The antibody Fv in this design run covers a patch of Staphostatin B, a bacterial protease inhibitor, made of several β-strands, a long loop near the C-terminus and the edge of a short helix. Every structure and outcome here is a prediction, with no measured affinity behind it.

Target: MYQLHFIHINDDALTLTKSKQDTIHLFIGNWINPSAQKSISIRTGVDTNHNQYQILQIDTEHQRIKLTSEEDPQLMYILDYEDTNHIFIQTSVKNSYGTSRPIRYEKF

Starting binder: VH: EVQLQQSGAELARPGASVKLSCKASGYTFTKYGIQWVKQRPGQGLEWIGAIFPKDGDTRYIQNFKGKATLTADKSSSTAYMQLSSLASEDSAVYYCAREDFLTSGSETDYWGQGTSVTVSS VL: DIVMTQSPASLSMAIGEKVTIRCITSTDVEKDVNWYQQKPGEPPKLLISETTKLQPGVPSRFSSSGYGTDFVFTIENMLSEDVADYYCLQDKYYPYTFGGGTKLEIK

Predicted complex (target, then binder):
């Protein structure tokens, strides 16, 4: 059984440039890592039934976004785009051990 | 085929600096990390740090912060490690190795041949 | 930094005997422990990744198990070509850390 996570990105679309919006859109979808038995659904918007994530950084040059959990503000996700079917995800806990190694997810 | 070719042996005096190179070929340099590992004669392996050539981001183990500086040149597919303020304990073989970010593992173990650094007074 | 406590530091075994090497981590690393073999004058060679993933070309007499903080590496039926130094490594969190190593010799 895959461990399912939901990431709802609070994207405050009124303040984002088109290039930043396009960068966020790269990550929208359903992603799976069969080796780790994990899946992640990434969407935009507000959903009070799921953990909300605030955008800490959008790097349009490297196609990377950094998110922090509203529920656990010390938790950070780093999302890196590889191609239409693959992304990398790292986790970090502020002021603890370093960032996890990147884990590749494929689009489902 | 994937290869990591390291620069030749270094002989240095205490207090000097050396810059070791690790030239990658046979793969897309920016899709993988480069790690560095130290081994003193007859001793175990010590992880030094890693660099992500895509953006130049680095990680260091505490003992090597201030001692080692990792850089990468995307145009030449070469990673570098500079060791500063050399002392006798820095005499060792230094390996570079490719870090694969995939979980499937089977293609992840590519190491350079090692570079010997000797610090003599 | 995550401490990897590897034991024993050295081990003498007869051909055909079972080799057991243990690594204990100072924090939970799930399955993210790798095992390396190193022979004199050579770089380390990855034998097992993610605790149980045997690398291509590595004989099935090599295996490993564990989860969280306690990991065991095993060689069934030791052969003379298995004489080497062995290291565990955690690669869940940066900085990565090696165990202290185990020198394996023929009795």

Binder residues carry H: or L: for heavy or light chain, numbered sequentially along each chain, and unprefixed residues are the target's. At the start, the light chain holds the loop from Tyr97 to Pro102, while the heavy chain reaches His62, Arg64, Asp80, Glu82, Phe88 and Arg104. Each trial modifies the best design so far, the incumbent.

Trial 1 is H:R59Y/L:D91N/L:Y93W. H:Arg59 in CDR-H2 only grazes Gln90 and Thr99. In CDR-L3, L:Asp91 forms a salt bridge with Arg101, and L:Tyr93 rests against Tyr97 and Ser100. This variant is predicted to far outperform the starting design and becomes the incumbent. H:Tyr59 hydrogen-bonds to Gln90 and lies against Thr99, L:Trp93 spreads over Thr91 and Tyr97 through Ser100, and L:Asn91 loses the salt bridge but keeps a backbone hydrogen bond to Arg101. Elsewhere, H:Asp57 pairs with Arg64. Better aromatic coverage of the loop plausibly helps, though no change is isolated.

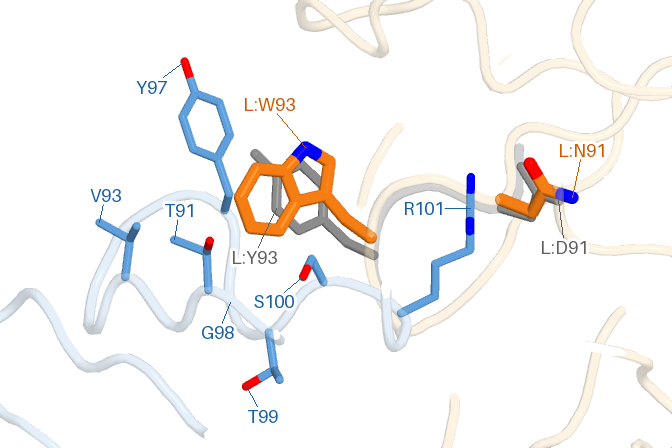
L:Y93W and L:D91N beside Thr91 and Tyr97 through Arg101, with old side chains gray, new ones orange and target residues blue. The close-ups each come from a single predicted structure, whose polar contacts are dashed; the text goes by what most predictions agree on, which may be fewer bonds.

Trial 2 tries H:K54Q/H:S106Y. H:Lys54 in CDR-H2 lies against His62, and H:Ser106 in CDR-H3 against Arg101. The changes are expected to weaken binding. H:Gln54 makes a backbone hydrogen bond to His62, but H:Tyr106 finds no stable contact. Losing the positive charge near Asp80, or the small residue beside Arg101, could be responsible.

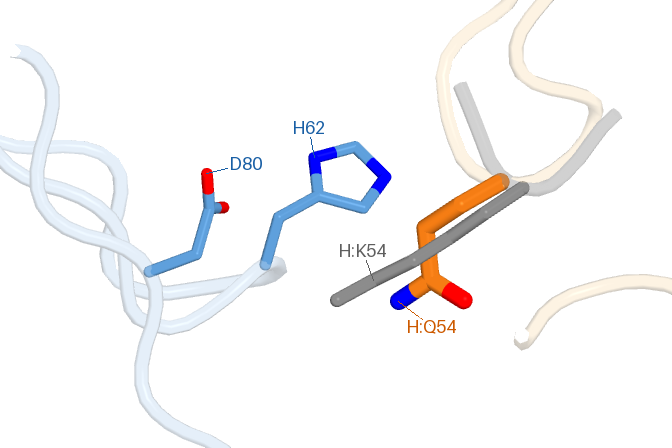
H:K54Q with His62 and Asp80.

Trial 3 combines H:D57S/H:F101D/L:E30F. H:Asp57 and L:Glu30 form salt bridges with Arg64 and Lys38 respectively, while H:Phe101 in CDR-H3 sits on Phe88 and Pro102. In the model, this variant performs far worse than the incumbent. The binder shifts, both bridges go, and H:Asp101 merely brushes Arg104. A carboxylate is probably a poor match for the nonpolar patch that the ring covered.

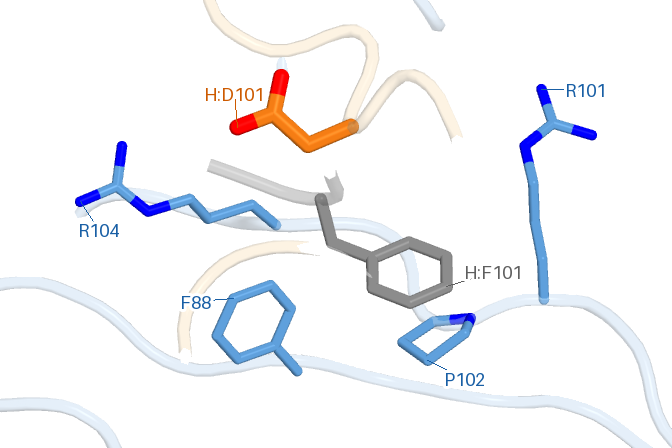
H:F101D with Phe88, Arg101, Pro102 and Arg104.

Trial 4 makes H:D57Y/H:G105F/L:Y94D. H:Asp57 pairs with Arg64, and H:Gly105 hardly reaches Arg101. L:Tyr94 in CDR-L3 bonds backbone to backbone with Thr99 and lies along Ser100, Arg101 and Pro102. In silico, these changes should lower affinity sharply. No reliable binding geometry emerges, so contacts cannot explain the drop.

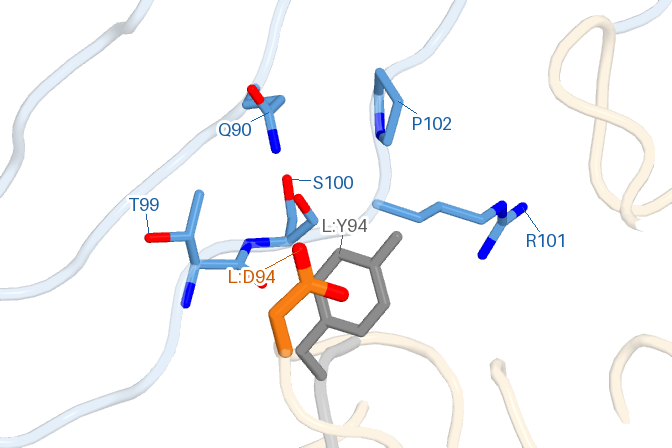
L:Y94D with Gln90 and Thr99 through Pro102.

Trial 5 is H:D55A/L:K92I. H:Asp55 forms a salt bridge with Arg64. L:Lys92 bonds to Arg101 through the backbone, but its charge sits close to Lys38. Following these changes, the binder is predicted to bind more strongly, and it takes over as incumbent. H:Ala55 nestles against His62 and Arg64, while L:Ile92 keeps the backbone bond and adds contact with Ile103. Swapping a repulsion for hydrophobic contact likely helps, and Arg64 still has H:Asp57 as a partner.

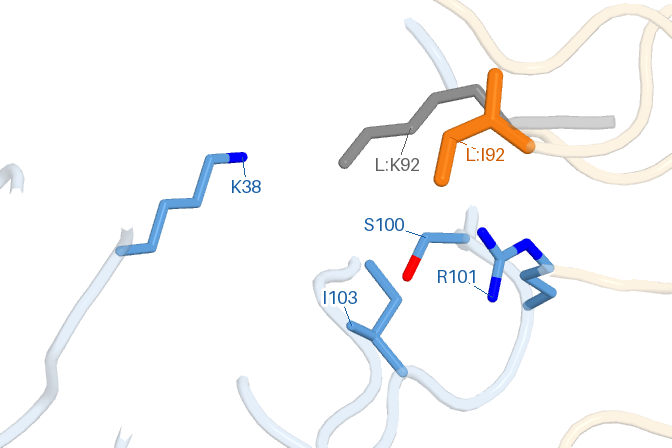
L:K92I with Lys38, Ser100, Arg101 and Ile103.

Trial 6 tests H:L102M/L:K31A. H:Leu102 makes a backbone hydrogen bond to Arg104, and L:Lys31 in CDR-L1 hydrogen-bonds to Ser35. Computed binding resembles the incumbent's, so neither change is kept. H:Met102 retains the bond and leans on Arg104, while L:Ala31 loses touch with the target. Either the Ser35 bonds are worth little or the two effects cancel.

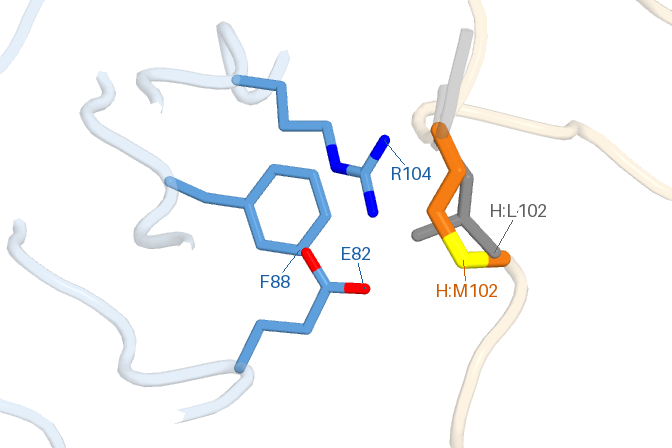
H:L102M with Glu82, Phe88 and Arg104.

Trial 7 brings H:Y59A/H:S106K/L:Y94E. The old residues all meet the long loop: H:Tyr59 at Thr99 (and nearby Gln90), H:Ser106 at Arg101, and L:Tyr94 from Thr99 to Arg101. The variant is predicted to underperform the incumbent badly. Its placement is too uncertain to read, but removing both rings and putting a lysine near Arg101 are plausible costs.

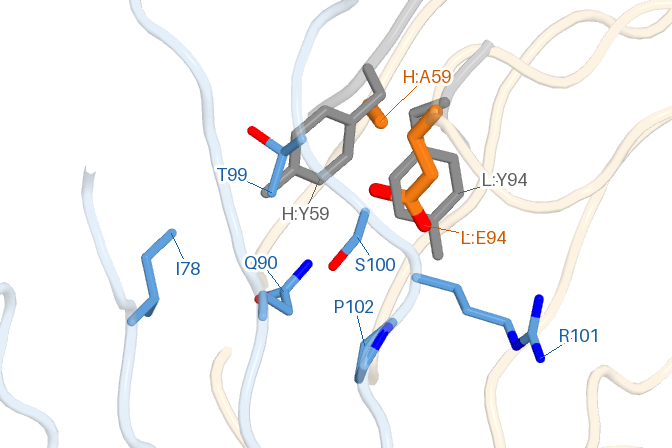
L:Y94E and H:Y59A with Ile78, Gln90 and Thr99 through Pro102.

Trial 8 pairs L:T27N/L:Y94D. L:Thr27 in CDR-L1 touches Tyr97, and L:Tyr94 runs along Thr99 to Arg101. These changes are expected to weaken binding greatly. L:Asn27 still touches Tyr97, whereas L:Asp94 keeps only the backbone bond to Thr99. That points to position 94, where a charge may be costly to shield from water.

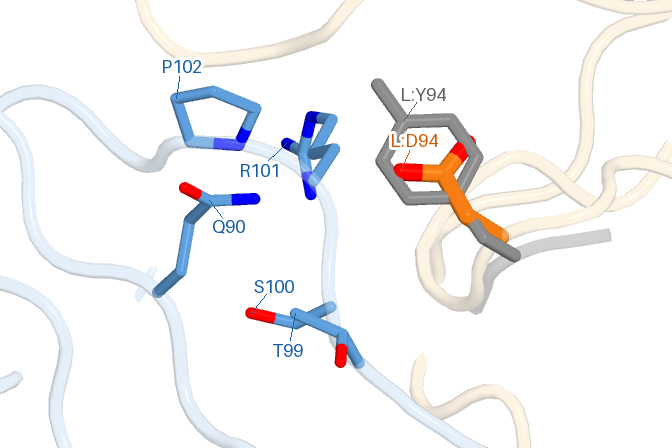
L:Y94D with Gln90, Thr99, Ser100, Arg101 and Pro102.

Trial 9 is H:D57L/H:F101Y/L:T27I. H:Asp57 pairs with Arg64, H:Phe101 covers Phe88 and Pro102, and L:Thr27 touches Tyr97. Against the target, the modelled variant performs worse than the incumbent. Each new residue keeps the same neighbors, but H:Leu57 can only lean on Arg64, and H:Ala55 loses its contact there. The missing salt bridge is the clearest suspect, though the added hydroxyl at 101 may also count.

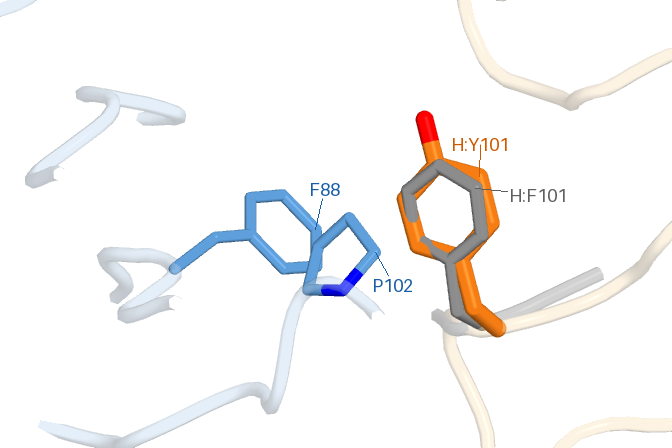
H:F101Y with Phe88 and Pro102.

Trial 10 makes H:K54R/H:D57T in CDR-H2. H:Lys54 bonds to His62 and the Tyr81 backbone and pairs with Asp80, while H:Asp57 pairs with Arg64. In silico, the changes should lower affinity. H:Arg54 keeps Asp80 and Tyr81 but leaves His62 for Glu82 and Phe88, and H:Thr57 scarcely reaches Arg64. Keeping the charge at 54 apparently cannot offset these losses.

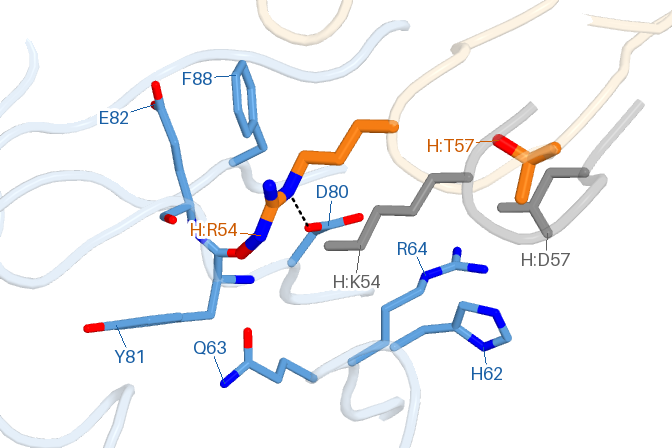
H:K54R and H:D57T with His62 through Arg64, Asp80 through Glu82, and Phe88.

Trial 11 combines H:L102P/L:T27P/L:W93D. H:Leu102 bonds to Arg104 through its backbone, L:Thr27 touches Tyr97, and L:Trp93 covers Thr91 and Tyr97 through Ser100. The variant is predicted to bind about as strongly as before, and the incumbent stays. H:Pro102 loses the bond, L:Pro27 still meets Tyr97, and L:Asp93 touches Thr99 and hydrogen-bonds to the Ser100 backbone. Meanwhile L:Ile2 reaches Tyr97 and L:Glu50 pairs with Arg101, which may compensate for the missing indole.

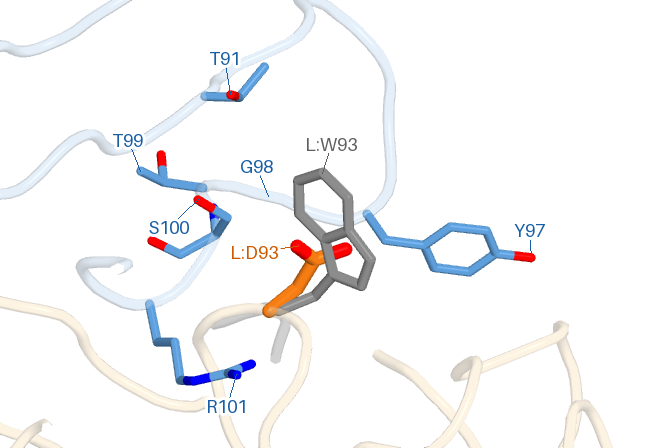
L:W93D with Thr91 and Tyr97 through Arg101.

Trial 12 tries H:K54Y/L:Y94P. H:Lys54 engages His62, Asp80 and Tyr81, and L:Tyr94 follows Thr99 to Arg101. Predicted binding trails the incumbent's by a wide margin. The model cannot settle on a complex, so the cause is uncertain. Tyrosine cannot form the Asp80 salt bridge, and proline has no backbone NH, which may disturb the pairing with Thr99.

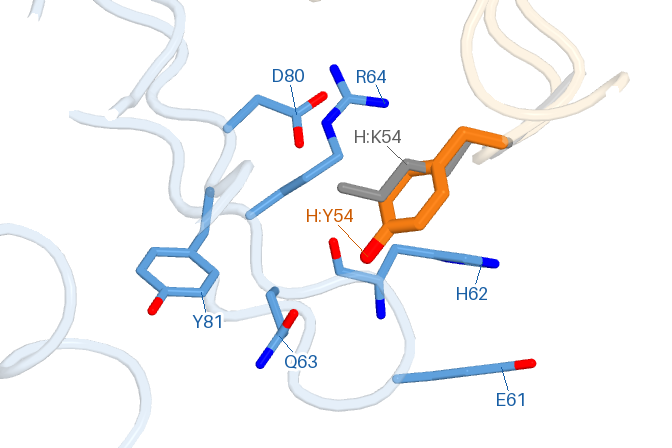
H:K54Y laid onto the earlier design's pose, with Glu61 through Arg64, Asp80 and Tyr81.

Trial 13 is H:Y59L/L:E30Y/L:Y94R. H:Tyr59 contacts Gln90 and Thr99, L:Glu30 pairs with Lys38, and L:Tyr94 lies along Thr99 to Arg101. This binder is computed to fall far below the incumbent. Again there is no trustworthy geometry. Leucine cannot replace the hydrogen bond to Gln90, tyrosine gives up the Lys38 bridge, and arginine may repel Arg101.

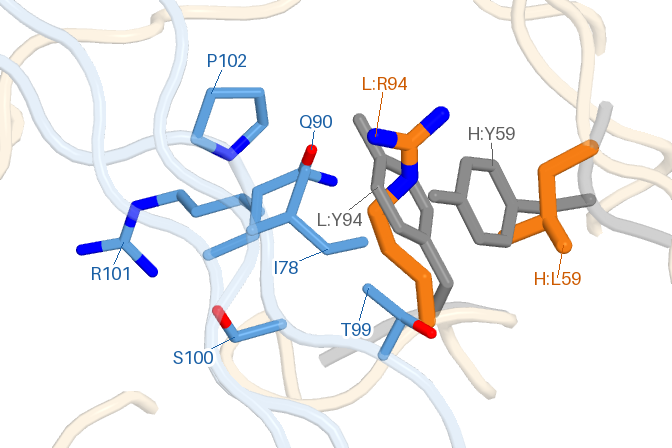
L:Y94R and H:Y59L with Ile78, Gln90 and Thr99 through Pro102.

Trial 14 tests H:F52Y/H:L102S/L:Y94N. H:Phe52 in CDR-H2 rests on Pro102, H:Leu102 bonds to Arg104, and L:Tyr94 contacts Thr99 to Arg101. The changes are expected to leave binding about as is, and are not carried forward. H:Tyr52 stays on Pro102, H:Ser102 makes only glancing contact, and H:Ser104 gains a backbone bond to Arg101. L:Asn94 keeps just the Thr99 backbone bond, as the similarly sized aspartate does in trial 8. This suggests that position 94 can spare its ring more easily than it can accept a charge, although the accompanying changes differ.

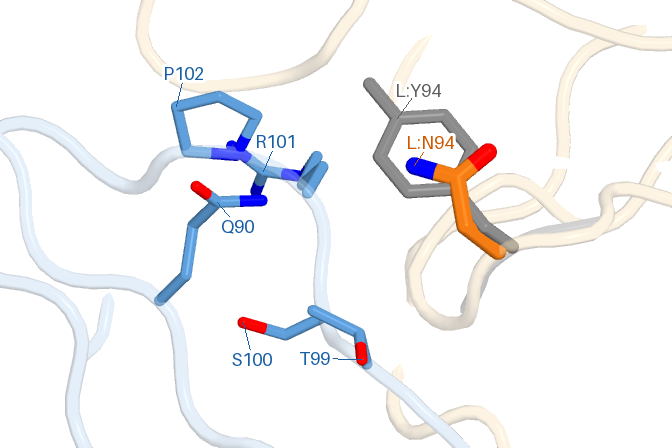
L:Y94N with Gln90 and Thr99 through Pro102.

Trial 15 makes H:F101M/H:L102F/L:Y94D. H:Phe101 covers Phe88 and Pro102, H:Leu102 bonds to Arg104, and L:Tyr94 lines the long loop. The variant is predicted to perform much worse than the incumbent. No dependable interface is available to inspect, but the drop matches the other variants with a charge at 94 and says little about the heavy-chain changes.

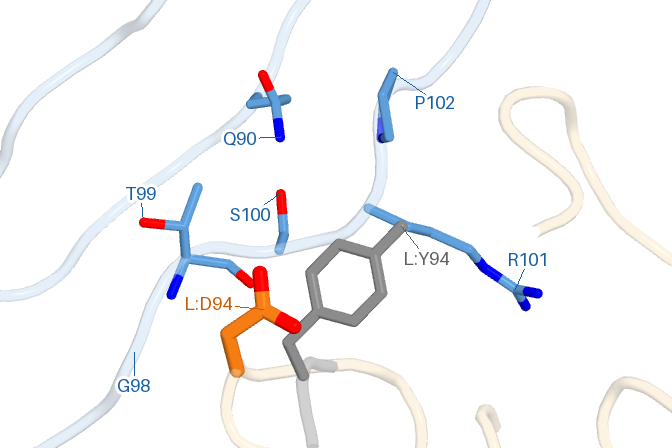
L:Y94D with Gln90 and Gly98 through Pro102.

Trial 16 is H:F101V/H:L102F/L:Y96W. H:Phe101 sits on Phe88 and Pro102, H:Leu102 has its backbone bond to Arg104, and L:Tyr96 in CDR-L3 lies against Arg101. In silico, these changes should raise affinity, and the variant becomes the incumbent. H:Val101 still covers its patch, H:Phe102 spans Glu82, Phe88 and Arg104, and L:Trp96 stays against Arg101, which gains hydrogen bonds from H:Ser104 and H:Ser106. The smaller valine may make room for the ring next door, and an indole suits an arginine, but the credit cannot be divided.

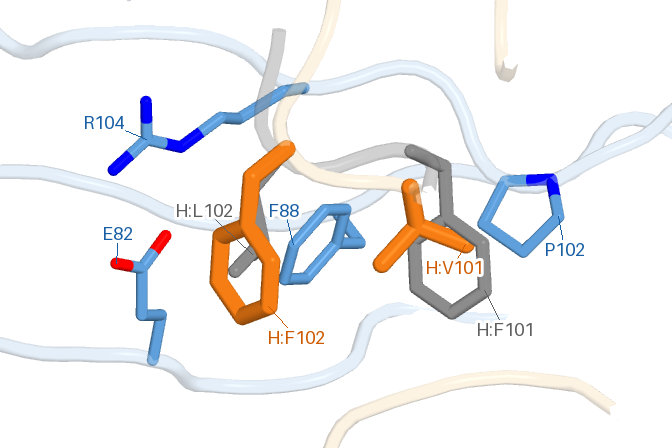
H:F101V and H:L102F with Glu82, Phe88, Pro102 and Arg104.

Trial 17 pairs H:K54H/L:W93V. H:Lys54 holds His62 and Asp80, and L:Trp93 covers Thr91 and Tyr97 through Ser100. Following these changes, the binder is predicted to bind far more weakly. H:His54 bonds only to the Tyr81 backbone, L:Val93 loses Thr91 and Ser100, and H:Phe102 comes off Glu82 and Phe88. H:Asp57 also sits close to the like-charged Asp80. Since trial 11 tolerates losing the tryptophan, the lysine is the likelier loss to matter.

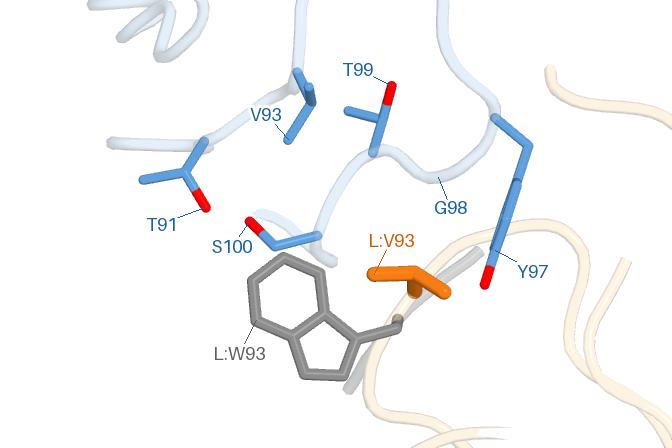
L:W93V with Thr91, Val93 and Tyr97 through Ser100.

The best design overall comes from trial 16 and carries H:D55A/H:R59Y/H:F101V/H:L102F/L:D91N/L:K92I/L:Y93W/L:Y96W. It is predicted to bind far better than the start, with a confidently modelled interface.

Final binder: VH: EVQLQQSGAELARPGASVKLSCKASGYTFTKYGIQWVKQRPGQGLEWIGAIFPKAGDTYYIQNFKGKATLTADKSSSTAYMQLSSLASEDSAVYYCAREDVFTSGSETDYWGQGTSVTVSS VL: DIVMTQSPASLSMAIGEKVTIRCITSTDVEKDVNWYQQKPGEPPKLLISETTKLQPGVPSRFSSSGYGTDFVFTIENMLSEDVADYYCLQNIWYPWTFGGGTKLEIK

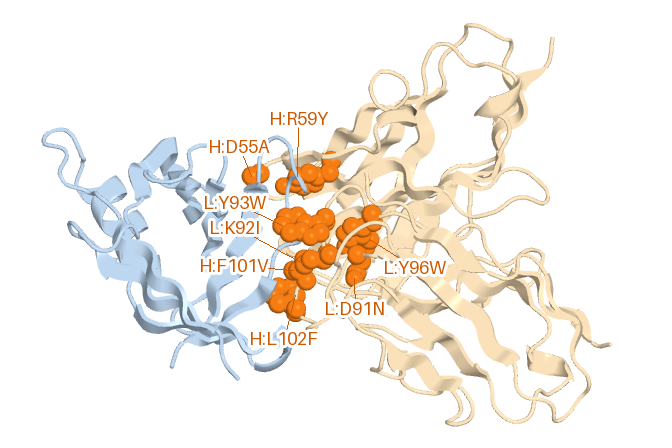
The final complex, with the target pale blue, the binder pale orange and side chains that differ from the start as orange spheres.

On this target, the predictions favor a binder that pairs backbone to backbone with Thr99 and Arg101, through L:Tyr94 and L:Ile92, and surrounds that loop with aromatics: H:Phe52, H:Tyr59, L:Trp93, L:Tyr94 and L:Trp96. Position L:94 looks best kept neutral, and L:93 is more forgiving. They also favor nonpolar side chains at H:101 and H:102 over Phe88, a hydrophobic one at L:92 beside Ile103, and a small one at H:55. Charge belongs where it has a partner, chiefly H:Lys54 with Asp80 and H:Asp57 with Arg64, as every variant replacing either is predicted to be worse. With the caveat that changes always come in groups, the things to avoid are a charge or proline at L:94, an acid at H:101, a positive charge near Lys38, and large side chains at H:106 beside Arg101.